User: Which surface does this nanobody cover on its target, an HTH ArsR-type domain-containing protein from Actinomycetes?

Target: MTRDTGAHRAAAADADQPDIDEIRLDAVLQATADPIRRHMLAVLAERGEVTAAEMNLPVTRATGSYHCRILRQAGWTYTRVRGRERYLSLRREDLDELYPGLVDAVLAAERTEQTRPR

Starting nanobody: QVQLVESGGGSVQAGGSLRLSCAASGVLSDFDTIGWFRQAPGKQREFVAAIDPDEDSTYYADSVKGRFTITRDNAKNTMYLQMDSLKPEDTAVYYCNAHRDTSGGRLLRYWGQGTQVTVSS

In silico complex, binder last:
């Protein structure tokens, strides 16, 4: 996972957030192929802007940072850095413009997945 | 629409100093991050420095830490990059940059046109 310095955090958040015309469908879809990341998206849809810690993920901090990076690089999330905290939120309007209905379909599918017998 | 305009570039000998300015047509405190990137010929654009408009927290690339200082003047909607102890490898086009998210989840990112900095040995 990324090594965390102040300059590195700001650069990583700024450098690996794609502009809307850099978002690619393959990366968007691949980012959803993980139950932790789908859970993160559901939390963000419900709560809006939160930190990774506030999502209370059942993974190590390093693994949490990896999942945040995958979502950020794919264009699913925007990361705002304030001091030492990273706040995540959904890029809903960008994704709705590119792929109408996709965000809601992924969230609906995740709700169904959570209710299915194992 | 926000416009960012850089100025203050030029030629200087190694060891010299330059001060770059970035004037914004919008309100600097409206952005989540403002900062500077640079691009040398044939290379990818790289991060140089950033400042949090509300809290004055500053961030620097390792290659410039201790030599460059980013500051801002919100009243003038201008940020500055003081570049000291310049080296030939600092030669690049320098771009100011700002970004924020809208409440609806849209990334707004703005770049200036760039200003050339040339450091001769």
């Amino acid at each position: 996972m990324t090594r965390d310095t102040g300059a590195h955090r700001a650069a990583a958040a700024d450098a690996d957030q794609p502009d809307i015309d850099e978002i690619r469908l393959d990366a968007v879809l691949q980012a959803t192929a993980d139950p932790i990341r789908r859970h993160m998206l559901a939390v963000l849809a419900e709560r809006g802007e939160v930190t990774a810690a506030e999502m209370n993920l059942p993974v190590t901090r390093a693994t949490g940072s990896y999942h945040c990076r995958i979502l950020r690089q794919a264009g699913w999330t925007y990361t705002r850095v304030r001091g030492r905290e990273r706040y995540l939120s959904l890029r809903r309007e960008d994704l709705d413009e590119l792929y109408p209905g996709l965000v809601d379909a992924v969230l609906a599918a995740e709700r169904t997945e959570q209710t299915r017998p194992r | 629409q926000v416009q960012l305009v850089e100025s203050g570039g030029g030629s200087v000998q190694a060891g010299g100093s330059l001060r770059l300015s970035c004037a914004a047509s919008g309100v600097l405190s409206d952005f989540d991050t403002i900062g500077w990137f640079r691009q040398a010929p044939g290379k990818q654009r790289e991060f140089v420095a950033a400042i949090d408009p509300d809290e004055d927290s500053t961030y620097y690339a390792d290659s410039v830490k201790g030599r460059f200082t980013i500051t801002r003047d919100n009243a003038k909607n201008t940020m500055y990059l003081q570049m000291d102890s310049l080296k030939p490898e600092d030669t690049a086009v320098y771009y100011c940059n700002a970004h924020r998210d809208t409440s609806g989840g849209r990334l707004l990112r703005y770049w200036g046109q760039g200003t050339q900095v040339t450091v001769s040995s």

Expert: It covers an alanine-rich N-terminal helix and the following loop, strands bearing Tyr78, Arg80 and Arg82, and an acidic helix carrying Glu93, Asp94 and Glu97. Numbering is sequential along each chain. All structures and outcomes here are computed predictions, untested by experiment. Each trial alters the template, the best design so far.

User: What does D52I do in the binder's CDR2?

Expert: The modelled interface improves, and the change is kept. Ile52 gives up a salt bridge to target Arg82 but still rests against it. Binder Glu55 and Asp62 gain hydrogen bonds to target Gly83 and His8, which may compensate, although binder Tyr59 loses its bond to Gly83.

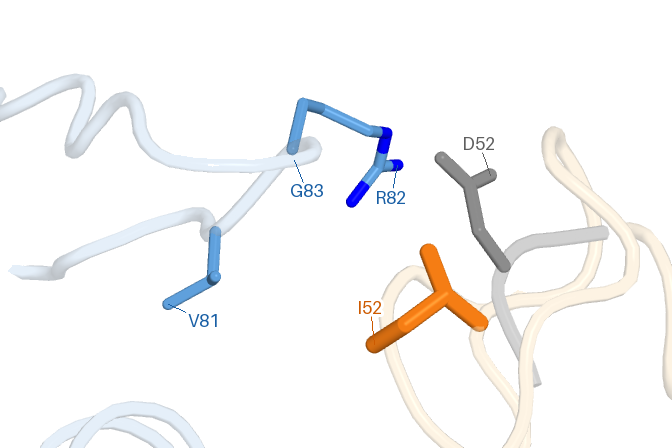
D52I beside target Val81, Arg82 and Gly83, with the old side chain gray, the new one orange and target residues blue. Only one of the repeated predictions is pictured each time, with dashes for its possible hydrogen bonds; the text goes by what most predictions agree on, which may be fewer bonds.

User: And Y59M with G105R?

Expert: Predicted affinity is far lower, with no reliable pose. In the template, Tyr59 touches target Ala7 and Ala11, while Gly105 bonds backbone to backbone with target residues 92 to 94. That close approach may favor glycine, but either change could be responsible.

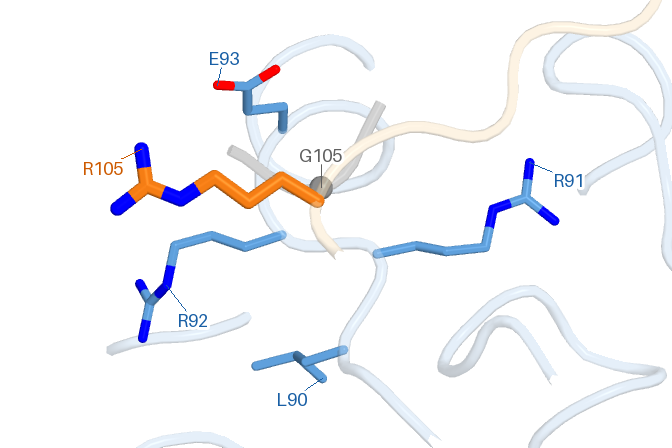
G105R near target Arg91, Arg92 and Glu93.

User: What about T33L in CDR1?

Expert: It is predicted to weaken binding. Leu33 reaches target Ala15, where threonine has no steady contact, but binder Asp54 loses its packing against target Arg82, and Asp62 its bond to target His8. Those losses may outweigh the gain.

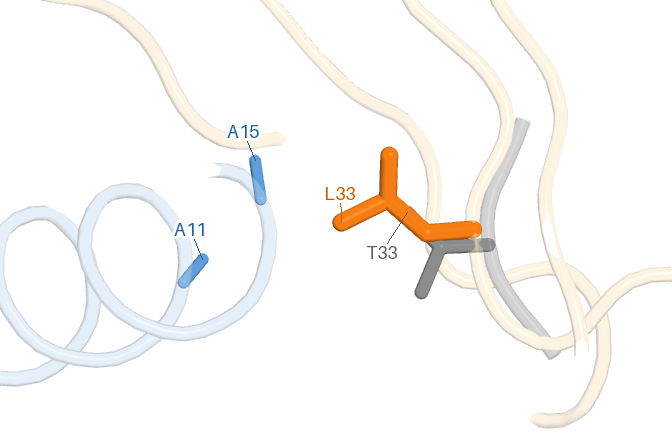
T33L beside target Ala11 and Ala15.

User: D32E together with L107H?

Expert: The modelled interface deteriorates sharply, leaving the binder's placement uncertain. The template's Asp32 engages target Tyr78, Arg80 and Arg82, and its Leu107 lies against Tyr78 and Arg91, so two partners of that tyrosine change at once.

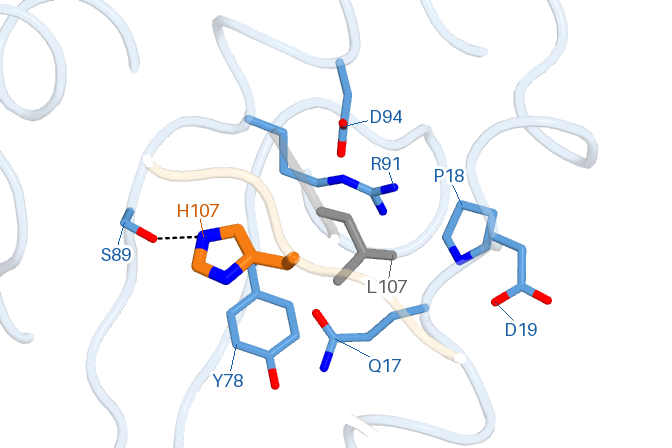
L107H among target Tyr78, Arg91 and Asp94.

User: How do R100I and L107F fare in CDR3?

Expert: They are predicted to impair binding severely, and no dependable pose emerges. Binder Arg100 only grazes target Tyr78, so crowding at the better-packed position 107 is a plausible, unproven cause.

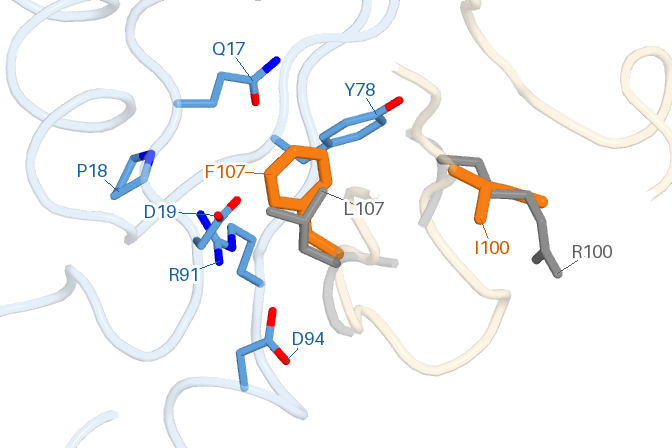
L107F and R100I near target Tyr78 and Arg91.

User: And R100D alone?

Expert: Predicted affinity is lower. Asp100 gains a salt bridge to target Arg80, and other contacts appear, while binder Asp62 loses its bond to target His8. The contacts do not clearly explain the decline.

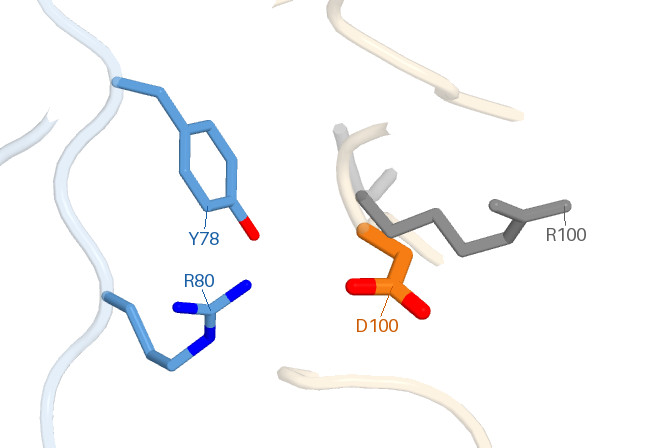
R100D beside target Tyr78 and Arg80.

User: T33S with G104R?

Expert: Predicted binding is essentially unchanged, so the template stays. Ser33 adds a hydrogen bond to target Asp14, and Arg104 leans on target Glu93 while keeping glycine's backbone bond to it, without net benefit.

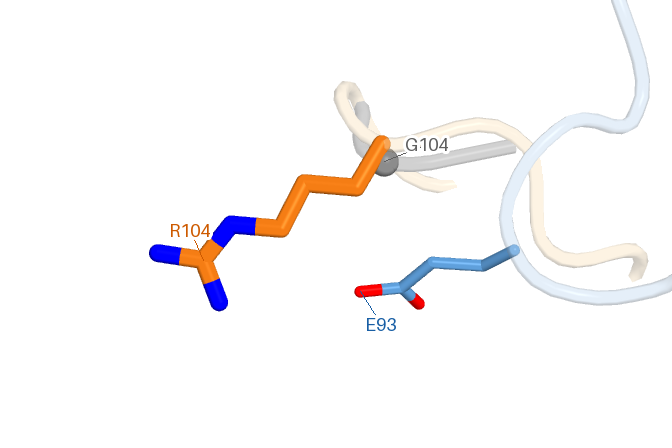
G104R beside target Glu93.

User: What does G104V do?

Expert: It is predicted to weaken binding greatly, with no trustworthy pose. Since arginine is tolerated here alongside T33S, size alone seems an unlikely cause. Valine's branching near the backbone may disfavor the loop shape that bonds to target Glu93.

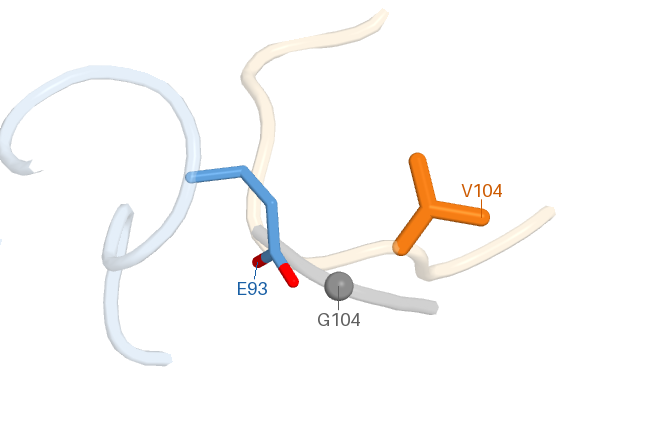
G104V beside target Glu93.

User: T33G plus R106L?

Expert: Predicted affinity is much lower, and the pose is unresolved. Binder Arg106 forms salt bridges with target Glu93, Asp94 and Glu97, which leucine cannot do. That probably matters, though Gly33 could also loosen CDR1.

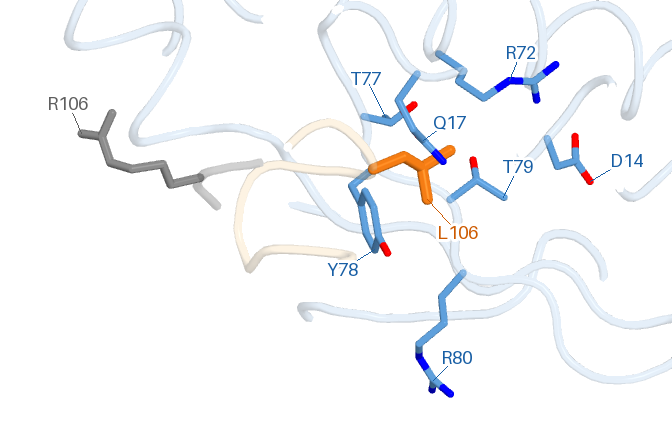
R106L laid onto the template's pose, with target Asp14, Tyr78 and Arg80 drawn.

User: How about D32W and L107K?

Expert: The modelled interface deteriorates badly, with no convincing placement. Tryptophan removes the binder's negative charge beside target Arg82, and lysine brings a positive one toward target Arg91. Either could be unfavorable.

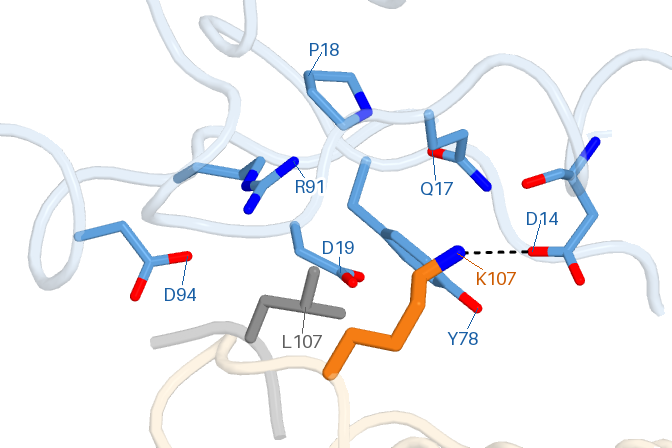
L107K among target Tyr78, Arg91 and Asp94.

User: And D101Y?

Expert: Predicted affinity holds about level, and the change is not kept. Tyr101 still touches target Tyr78 and trades a hydrogen bond with Ser89 for one with the Leu90 backbone, while binder Asp32 loses its packing against target Arg80.

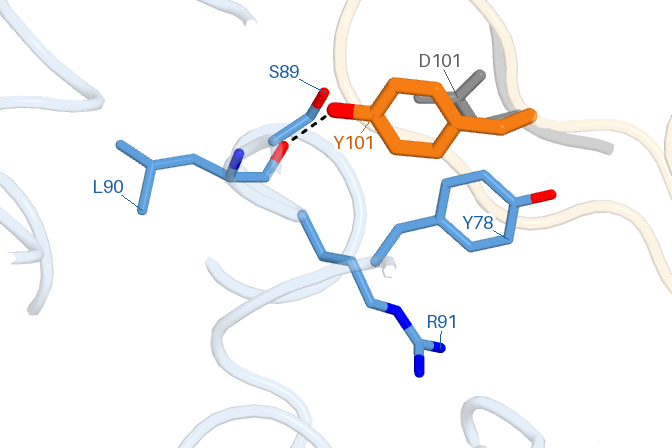
D101Y near target Tyr78, Ser89 and Leu90.

User: What happens with D32A?

Expert: This change alone is predicted to impair binding greatly, leaving no reliable pose. Alanine can neither hydrogen-bond to target Tyr78 nor pair with Arg82, suggesting that Asp32 anchors the binder.

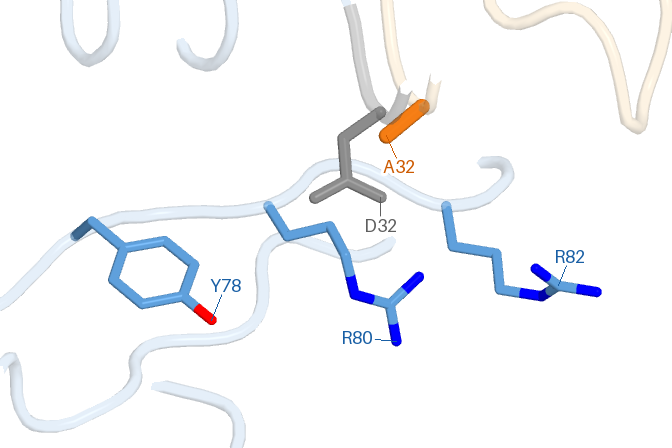
D32A beside target Tyr78, Arg80 and Arg82.

User: I52F with E55R?

Expert: The modelled interface deteriorates. Both binder positions leave target Arg82, Phe52 for Val81 and Arg55 for Gly83, and glutamate's hydrogen bond to Gly83 disappears. Repulsion between the two arginines may contribute.

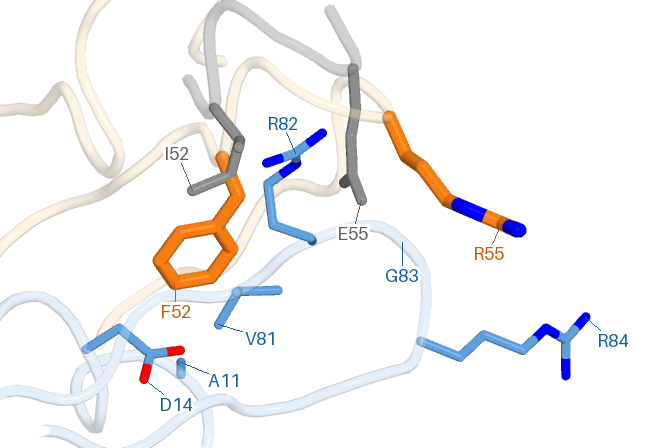
I52F and E55R near target Val81, Arg82 and Gly83.

User: E55I with D101G?

Expert: Predicted affinity is far higher, and both enter the template. Ile55 rests on target Gly83, whose backbone now bonds to binder Asp54 instead of Glu55. Gly101 gives up aspartate's bond to target Ser89, but its backbone bonds to Tyr78. Binder Asp32 also gains a salt bridge to target Arg80. The loops may settle more closely onto the strands, though neither change can be credited alone.

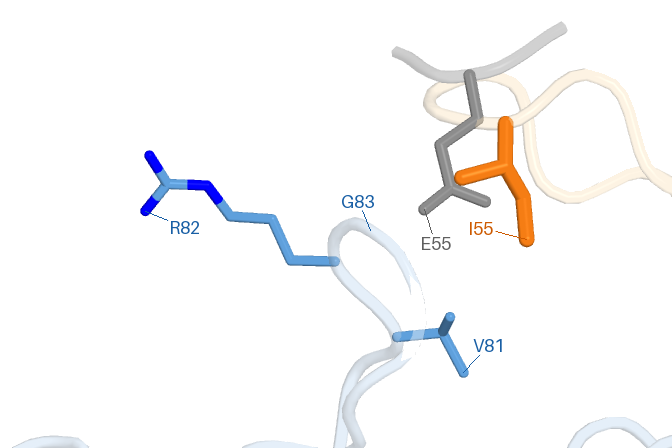
E55I beside target Val81, Arg82 and Gly83.

User: What about T33L with I52Y?

Expert: The pair is predicted to strengthen binding and is carried forward. Leu33 trades threonine's hydrogen bond to target Asp14 for packing against Asp14 and Ala15. Tyr52 keeps contact with target Val81, reaches Ala11 and supplies its own bond to Asp14. T33L alone is unfavorable on the earlier template, so its value may depend on its neighbors.

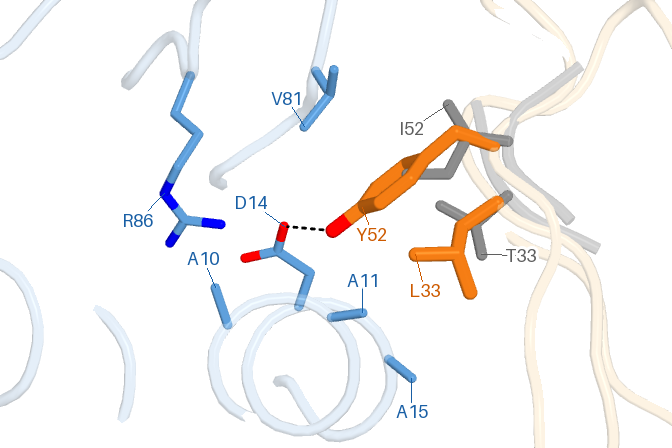
I52Y and T33L near target Ala11, Asp14, Ala15 and Val81.

User: And D32N with Y52F?

Expert: The modelled interface deteriorates greatly. Asn32 still bonds to target Tyr78 and adds bonds to the target backbone, but loses the salt bridges to Arg80 and Arg82. Phe52 lacks the hydroxyl that bonds to target Asp14. Similar shapes apparently cannot replace this polar chemistry, though the two effects are not separated.

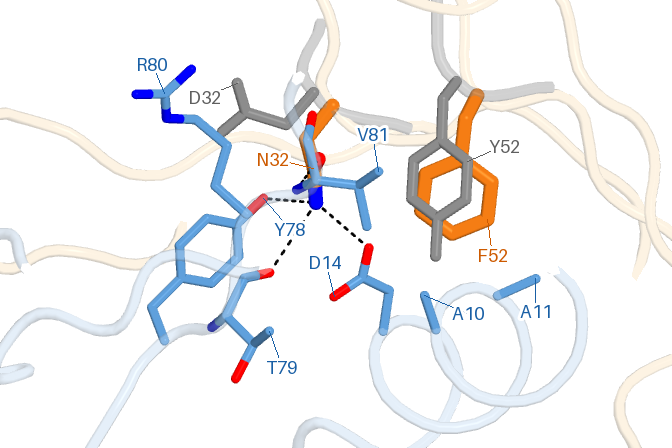
D32N and Y52F near target Asp14, Tyr78, Arg80 and Val81.

User: What does R109L do?

Expert: Predicted affinity is far lower, with no dependable pose. Binder Arg109 pairs with target Asp19 and bonds to the backbone of Ala15 and Gln17. Leucine can do neither, which likely releases this stretch.

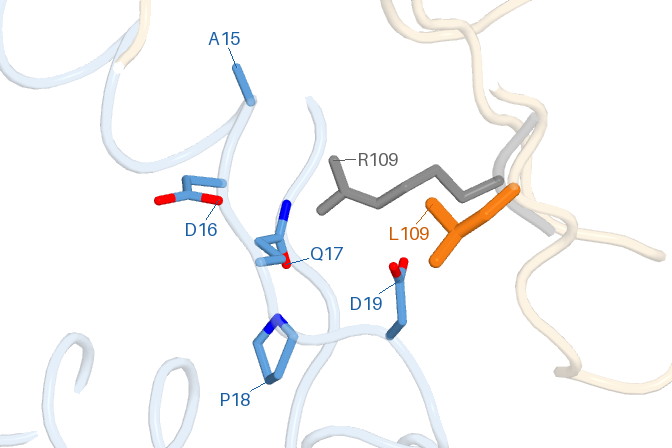
R109L laid onto the template's pose, near target Ala15, Gln17 and Asp19.

User: L33W plus I55K?

Expert: Together they are predicted to weaken binding sharply. Trp33 retains leucine's contacts and bonds to the backbone of target Ala11, but Lys55 loses hold of target Gly83. Binder framework residues Phe37, Phe47 and Tyr60 also lose packing on the N-terminal helix, perhaps displaced by the bulky tryptophan.

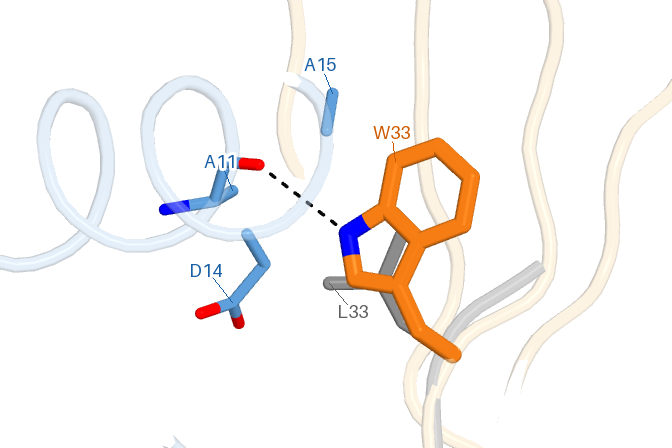
L33W beside target Ala11, Asp14 and Ala15.

User: Y59N with G105L?

Expert: The modelled interface deteriorates severely. Asn59 touches target Ala12 in place of tyrosine's Ala7, His8 and Ala11. Leu105 loses the backbone bond to target Asp94, and binder Tyr52 separates from target Asp14. Either change may be to blame.

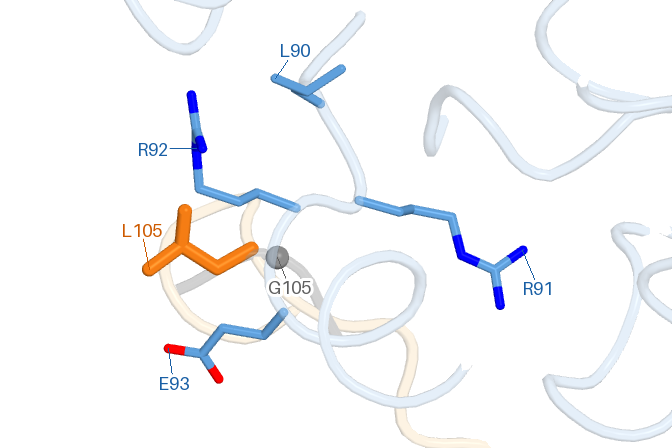
G105L near target Arg91, Arg92 and Glu93.

User: Which design comes out best overall?

Expert: The one carrying T33L, D52Y, E55I and D101G relative to the start. Its predicted affinity is far higher, and its interface is confidently modelled.

Final nanobody: QVQLVESGGGSVQAGGSLRLSCAASGVLSDFDLIGWFRQAPGKQREFVAAIYPDIDSTYYADSVKGRFTITRDNAKNTMYLQMDSLKPEDTAVYYCNAHRGTSGGRLLRYWGQGTQVTVSS

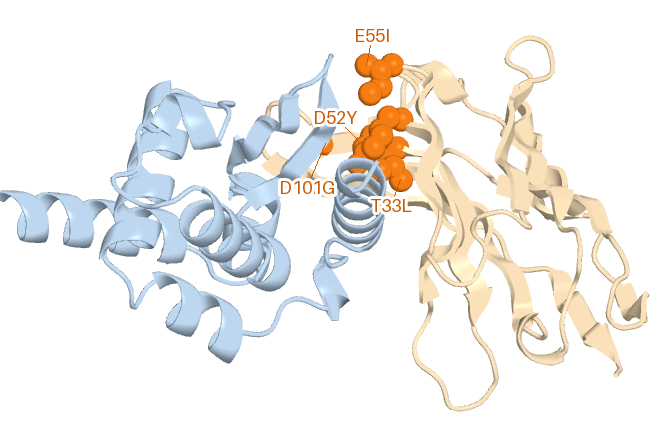
The whole final complex, with the target pale blue, the binder pale orange and side chains that differ from the start as orange spheres.

User: So what does this target want from a binder?

Expert: The predictions favor three charged anchors on the binder: Asp32 facing target Tyr78, Arg80 and Arg82, Arg109 facing Asp19, and probably Arg106 facing the acidic helix. Single changes support the first two.

Around these, they favor binder Leu33 and Tyr52 together at target Asp14, Tyr59 along the same helix, Leu107 against target Tyr78 and Arg91, and Ile55 combined with Gly101 over the strands. Binder Gly104 and Gly105 suit the backbone pairing with the acidic helix.

They disfavor neutralizing the anchors, valine at 104 and aspartate at 100. On the weaker evidence of paired changes, they also disfavor positive charge at 55, tryptophan at 33, and replacing Tyr59, Gly105 or Leu107.